The binder covers a mostly helical patch on its target, a rubrerythrin diiron-binding domain-containing protein from an Acidobacteriota bacterium. Two stretches of the target meet there, with exposed leucines and a methionine bordered by glutamates. All structures and outcomes here are computational predictions, and none comes from an assay.

Target sequence: MRYKRDRFPAERPRSRRRRPETTMGRTLDDLLGVAIDHEIASQRLYRRALERTTDGPARAFLESLIEEEQGHERTLRELREMAIWDGSVPVDDEDLFAAPSASHGEDGVPADAGLDTLLAFAIRREHRARMLFEQAARAARHPELVSLFEGLAREEAQHHRDIEGRFLRQQGRLGDEM

Starting binder, 69 residues: MSAAERVQIMLQIAQRQIRKLYRRLRAAEDDDDDDDDDEVRELRRRIGKYMRMMERLVPRLARILEREQ

A model of the two together, with the target as the first chain:
Amino acid sequence: MRYKRDRFPAERPRSRRRRPETTMGRTLDDLLGVAIDHEIASQRLYRRALERTTDGPARAFLESLIEEEQGHERTLRELREMAIWDGSVPVDDEDLFAAPSASHGEDGVPADAGLDTLLAFAIRREHRARMLFEQAARAARHPELVSLFEGLAREEAQHHRDIEGRFLRQQGRLGDEM
Amino acid sequence: MSAAERVQIMLQIAQRQIRKLYRRLRAAEDDDDDDDDDEVRELRRRIGKYMRMMERLVPRLARILEREQ
């Protein structure tokens, strides 16, 4: 089989340059905006799941998830308001900024989707938010912000485990997502 | 991380920014350069922003801590 000898790497865009005009839209503030969008999408999917849930303890659990996600959203919005820690953060991963509108986010979830489907899509939104928080922690320069983003990432991961333990006993369906 | 811990961190950040901005404000007020009028106005605006955030965050923290008692 061929090694690298008959192909040279195609020239690829490099993000090592620091040109403000060409990197517009790739800041920690932009990352937080995308994270907020995923948090809002998760909340909407949990509300739809709540409509399909009659068991009292299961309903209370979903309500607690929605409340926690609202707390995350509030925190992120207030961090954006603070927006003074650094003017610009180099973020090299273009996939993290892939627009939810390009994927259509929750728009791709049928109106008649069942509970398991709604929860799977919500978990995917929380997983995207977790990835954004992990990147934000790596990009942050203040230890306080690092701690905050690491904490938010851990909370999103816990939501996935809690949903699995309560609603989704078939490991194969969710295990494929991980 | 608890909701209380998140609010405590937000308060720490705001307080740190206010302290930093006050030092810059003092330096700008001692300098009689014409450019200082715009800088002083902007520094005061920024300080006010963080003060208003603390005015929201302090009562929120108190409510969270009362619930956790």

The binder's first helix lays I9, M10 and I13 across a surface that includes target L79, M82, L145 and L148, while its R6 and R16 pair with target E155 and E144. Its second helix brings Y50 and M53 to target M82, R56 to E81, and R60 to E78. Every change is made in the binder, and each mutant is compared with its parent, the best design so far.

## Mutant 1

Which way does Y50→F + R60→A move binding? Predicted binding deteriorates sharply.

In the parent, Y50 rests against target M82 and I84 and hydrogen-bonds to the M82 backbone. R60 forms a salt bridge with target E78, despite lying near the positive R74. Phenylalanine lacks the hydroxyl and alanine lacks the charge, so either loss could matter. The mutant cannot be placed reliably on the target, and the starting design stays.

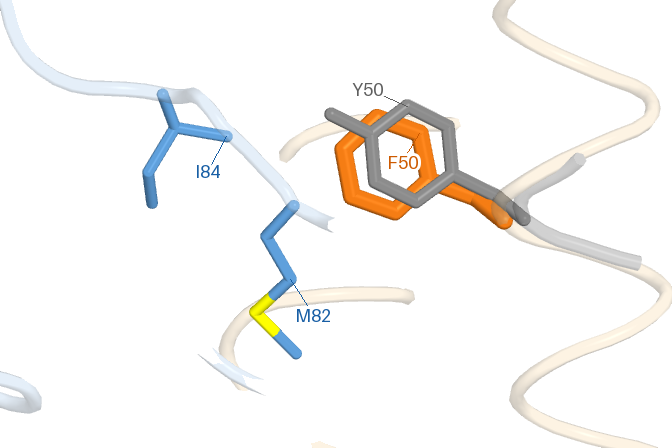
Y50→F beside target M82 and I84, with the old side chain gray, the new one orange and target residues blue. Each close-up shows one of several predicted models, with close polar atoms joined by dashes; a bond that most other predictions lack is treated as absent in the text.

## Mutant 2

What does S2→T + I9→L do to affinity? It has no discernible effect on computed affinity.

Position 2 makes no lasting contact as either residue. L9 keeps isoleucine's contacts with target E144 and L148 and adds S147, while binder M1 reaches target L152. The site seems to accept either hydrophobic shape, and the parent is kept.

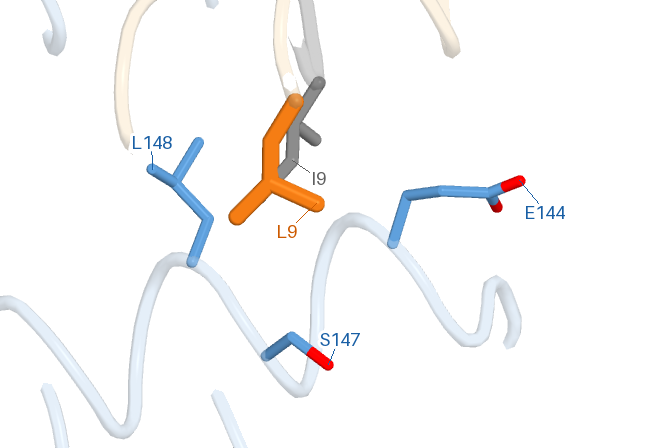
I9→L with target E144, S147 and L148.

## Mutant 3

How does Y50→N + L57→I affect complex formation? It is predicted to favor the complex.

The smaller N50 still meets target M82 but gives up the backbone hydrogen bond and I84. I57 settles against target E78, which leucine only grazed. The binder shifts: R6 gains a hydrogen bond to target T75, M1 trades L148 for L152 and E155, and K49 loses its bond to the E81 backbone.

The benefit may come from this reseating, though neither change can be credited alone. Tyrosine's hydrogen bond is evidently dispensable here. Both changes carry forward in the new parent.

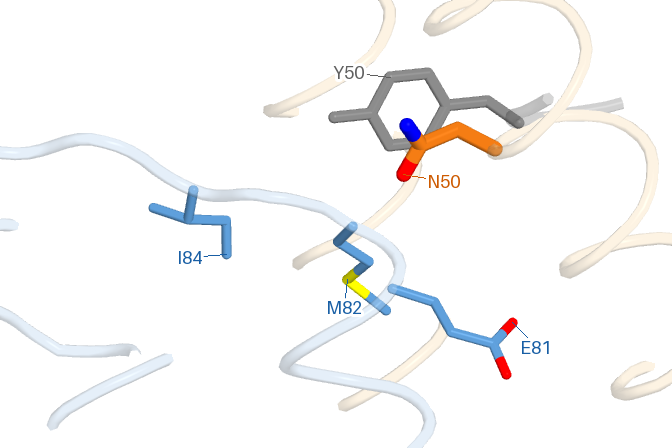
Y50→N with target E81, M82 and I84.

## Mutant 4

What is the verdict on R46→L + M53→N + R56→K? The prediction is strongly detrimental.

R46 had hydrogen-bonded to the backbone of target A83, which a leucine side chain cannot do. M53 had lain against target E78, E81 and M82, and the shorter, polar asparagine hardly reaches them. K56 keeps the positive charge but loses the salt bridge to E81. The pose shifts, and the second helix probably suffers from loosening at several points together.

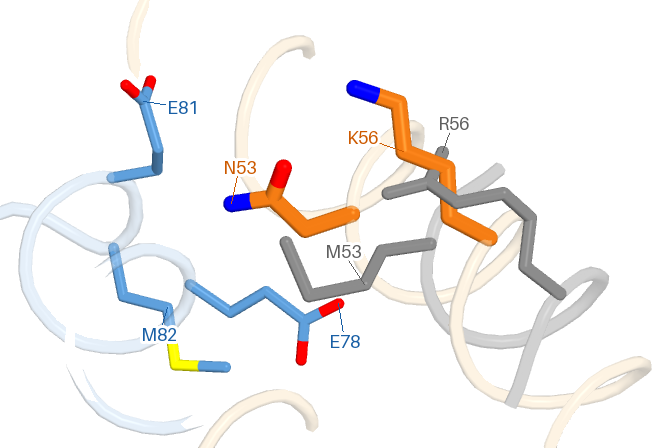
M53→N and R56→K with target E78, E81 and M82.

## Mutant 5

If K49→P + M53→R were built, would it beat the parent? Probably not, as it is predicted to fall far short.

R53 keeps methionine's neighbors and adds salt bridges to target E78 and E81. But P49 loses lysine's contact with E81, and proline tends to disrupt a helix. The binder moves, pulling M1 off target L152 and E155 and breaking the bond from R6 to T75. The proline, or a charge beside hydrophobic M82, may be responsible. Added salt bridges do not guarantee a better design.

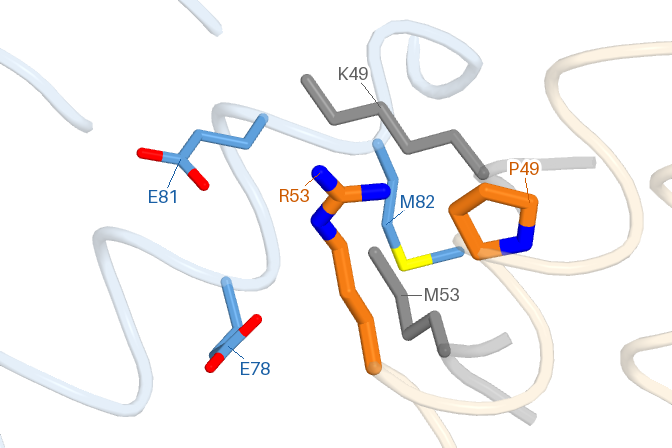
M53→R and K49→P with target E78, E81 and M82, the parent laid onto the mutant's pose.

## Mutant 6

Does M10→W + A14→Q hold the target as well as the parent does? No, its modelled hold is much weaker.

M10 nestles among target T75, E78, L79, M82 and L148, and A14 also touches M82. W10 hydrogen-bonds to E78 and reaches I84, but leaves M82, while Q14 merely brushes I84. The binder adopts a different pose, suggesting that the rigid ring, the longer glutamine or both are too bulky for the original fit.

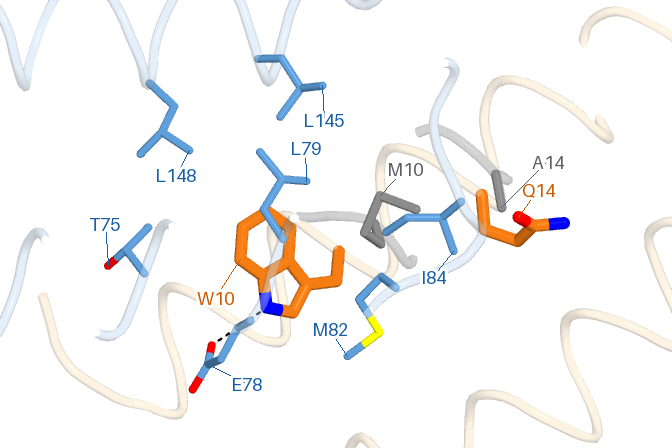
M10→W and A14→Q near target T75, E78, L79, M82, I84 and L148, the parent laid onto the mutant's pose.

## Mutant 7

Does binding rise or fall with R6→L + R60→Q? It is predicted to fall steeply.

R6 had offered a hydrogen bond to target T75, a salt bridge to E155 and contact with L148. Leucine only skims L148 and L152. Neutral Q60 loses the salt bridge to target E78 and scarcely meets it or R74. As the pose shifts, binder M10 leaves target M82 and M1 leaves L152. The arginines may act as tethers for the two helices, although their contributions are not separated here.

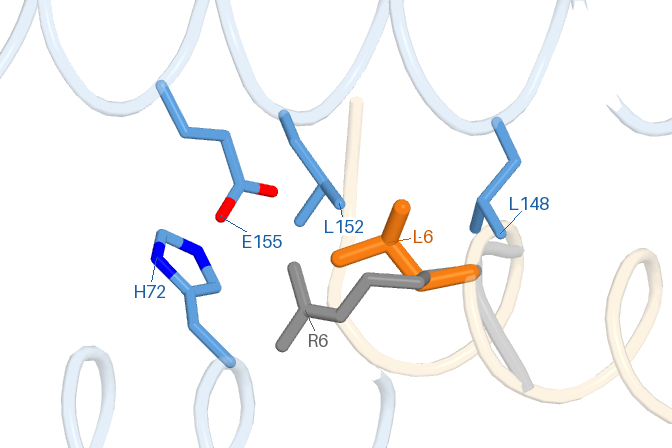
R6→L with target H72, L148, L152 and E155, the parent laid onto the mutant's pose.

## Mutant 8

How does affinity respond to M10→Q + I57→L? Expected affinity decreases greatly.

No dependable pose emerges. Glutamine is close to methionine in size, but would put a polar amide among target L79, M82 and L148. Position 57, which touched target E78, returns to the leucine that the starting design accommodated. That makes position 10 the likelier cause, without proving it.

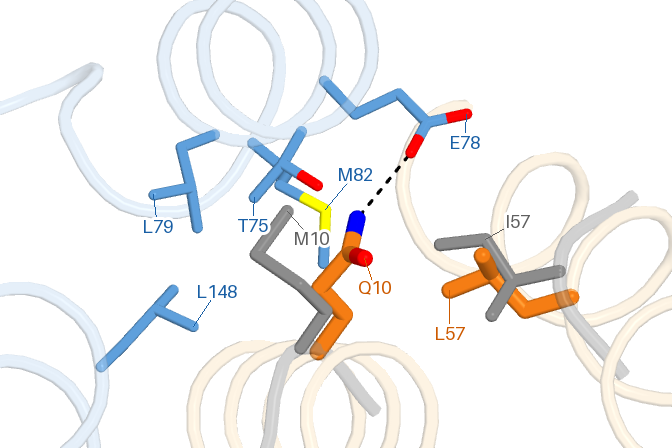
M10→Q and I57→L with target T75, E78, L79, M82 and L148.

## Mutant 9

What becomes of the complex with R46→H + N50→F + R60→W? Its formation is predicted to be strongly disfavored.

Histidine may be too short to replace R46's bond to the target A83 backbone. Phenylalanine restores bulk beside target M82, and tryptophan cannot supply R60's charge to E78. The model settles on no trustworthy arrangement. As in the first mutant, F50 arrives with the loss of R60, so its own effect remains unknown.

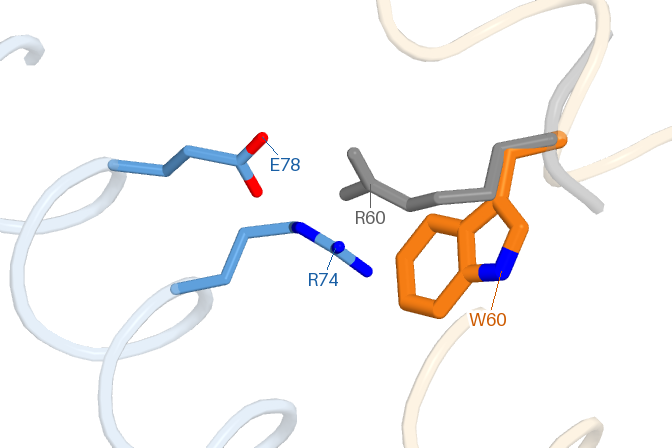
R60→W with target R74 and E78, the mutant laid onto the parent's pose.

## Mutant 10

How should I9→L + A14→V + M53→L be judged? By the prediction, it is beneficial.

L9 meets target E144, S147 and L148, as I9 does in this parent. V14 presents a slightly larger hydrophobic group to target M82, and L53 keeps E78 and M82 while releasing E81. Binder R56 gains a salt bridge to E78, and I57 loses contact with it.

Since I9→L made little difference earlier, a snugger fit around M82 from positions 14 and 53 is a plausible explanation. All three changes carry forward in the new parent.

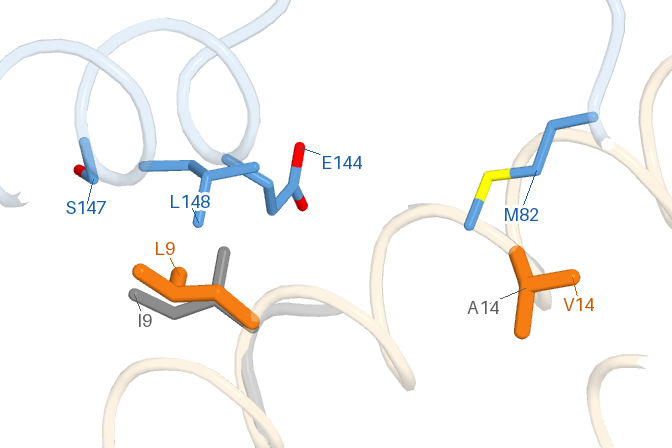
I9→L and A14→V with target M82, E144, S147 and L148, the parent laid onto the mutant's pose.

## Mutant 11

Would R6→T + R60→M outdo its parent? Most likely not, since the model puts it far behind.

Threonine is short and uncharged, a poor substitute for an arginine spanning target T75 and E155. Methionine mimics R60's long stem but cannot form its salt bridge to target E78. The binder has no convincing placement, which again suggests that one or both of these charges matter.

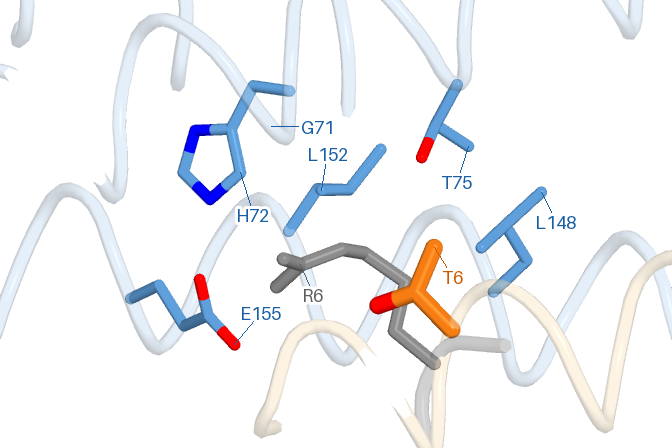
R6→T with target H72, T75, L148, L152 and E155.

## Mutant 12

Does the binder keep its grip with D33→E + K49→A? Yes, the predicted grip is about the same.

Position 33 lies in a loop and has no steady contact with the target before or after. A49 gives up lysine's contact with target E81, and binder I13 loses L79, at no evident cost. The lysine therefore looks dispensable, so losing its contact is unlikely to explain the earlier proline mutant. The parent stays.

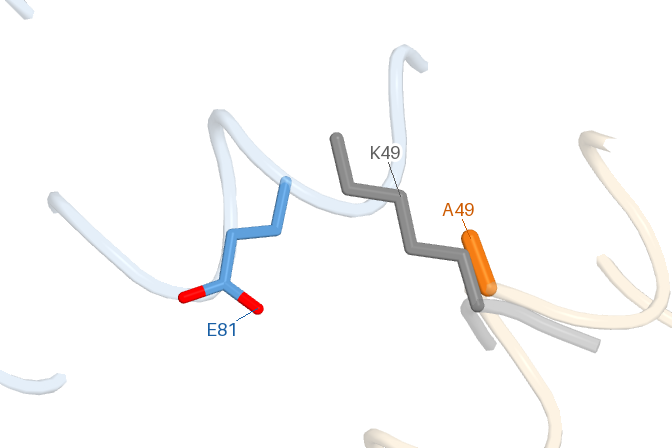
K49→A beside target E81.

## Mutant 13

In which direction does M1→Q + L9→A + R60→E take binding? Modelled binding deteriorates severely.

M1 had covered target G151, L152 and E155, and L9 had lain across E144, S147 and L148. A polar glutamine and a small alanine would offer those surfaces less hydrophobic cover. E60 would also face target E78 with a like charge. No reliable complex is found, and any of the changes could contribute.

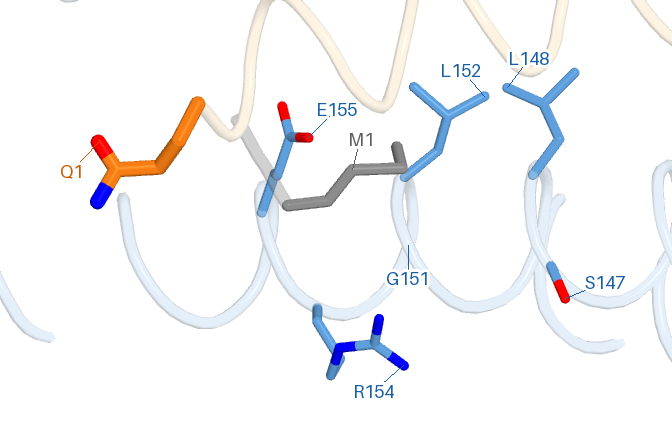
M1→Q with target L148, G151, L152 and E155, the mutant laid onto the parent's pose.

## Mutant 14

What is the effect of M1→D + M10→H + D33→E on affinity? Computed affinity drops a long way.

The mutant's position is too uncertain to read contacts from. D33→E was tolerated before, which points to the methionines. Aspartate at position 1 would bring a negative charge near target E155. Histidine at position 10 would set a polar ring against target L79 and M82, where a flexible hydrophobic chain had been.

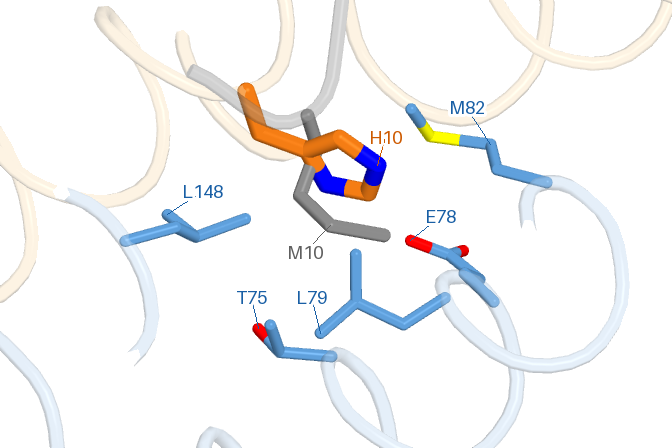
M10→H with target T75, E78, L79, M82 and L148.

## Mutant 15

Does D38→Q + R60→S help the complex form? No, formation is predicted to be disfavored.

Position 38 has no regular contact with the target in either form. S60 loses touch with target R74 and E78, and binder R56 also loses its salt bridge to E78. This is the clearest evidence for R60, because the accompanying change lies off the interface. The setback is milder than in the other mutants lacking R60, whose additional changes may have added to their losses.

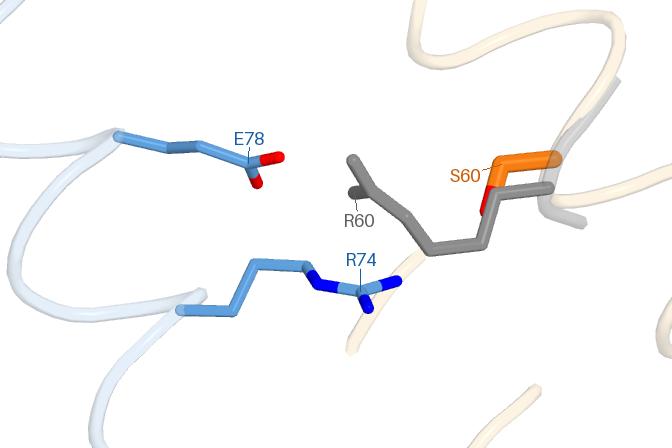
R60→S with target R74 and E78.

## What this target wants

The best design overall is mutant 10, which carries I9→L + A14→V + Y50→N + M53→L + L57→I. It is predicted to bind far better than the starting design, with a confidently modelled interface.

Final sequence: MSAAERVQLMLQIVQRQIRKLYRRLRAAEDDDDDDDDDEVRELRRRIGKNMRLMERIVPRLARILEREQ

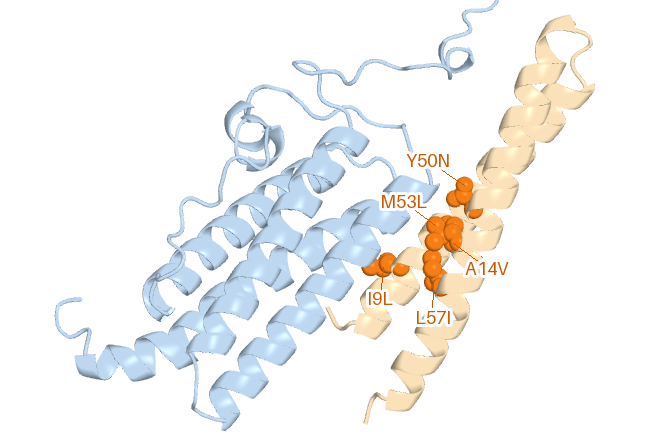
The whole final complex, with the target pale blue, the binder pale orange and side chains that differ from the start as orange spheres.

The predictions favor a hydrophobic center of moderately sized side chains. Binder M10, I13, V14 and L53 surround target M82, while L9 and I13 cover L148 and M1 reaches L152. Position 9 accepts leucine or isoleucine. Asparagine suffices at position 50, where it arrived together with I57.

Around that center, they favor long, positive side chains facing the target's glutamates: R6 with E155, R16 with E144, R56 with E78 and E81, and R60 with E78. R60 has the best support, since every mutant replacing it falls behind. Binder Q17 and R46 add hydrogen bonds to the target backbone at M82 and A83, though neither is tested alone. Positions 2, 33 and 49 tolerate mild changes.

The predictions argue against polar or bulky aromatic residues at position 10, polar or charged ones at 1 and 53, proline in the second helix, and removing the arginines at 6 and 60. These changes all come in combinations, so each warning is an inference from the pattern across mutants.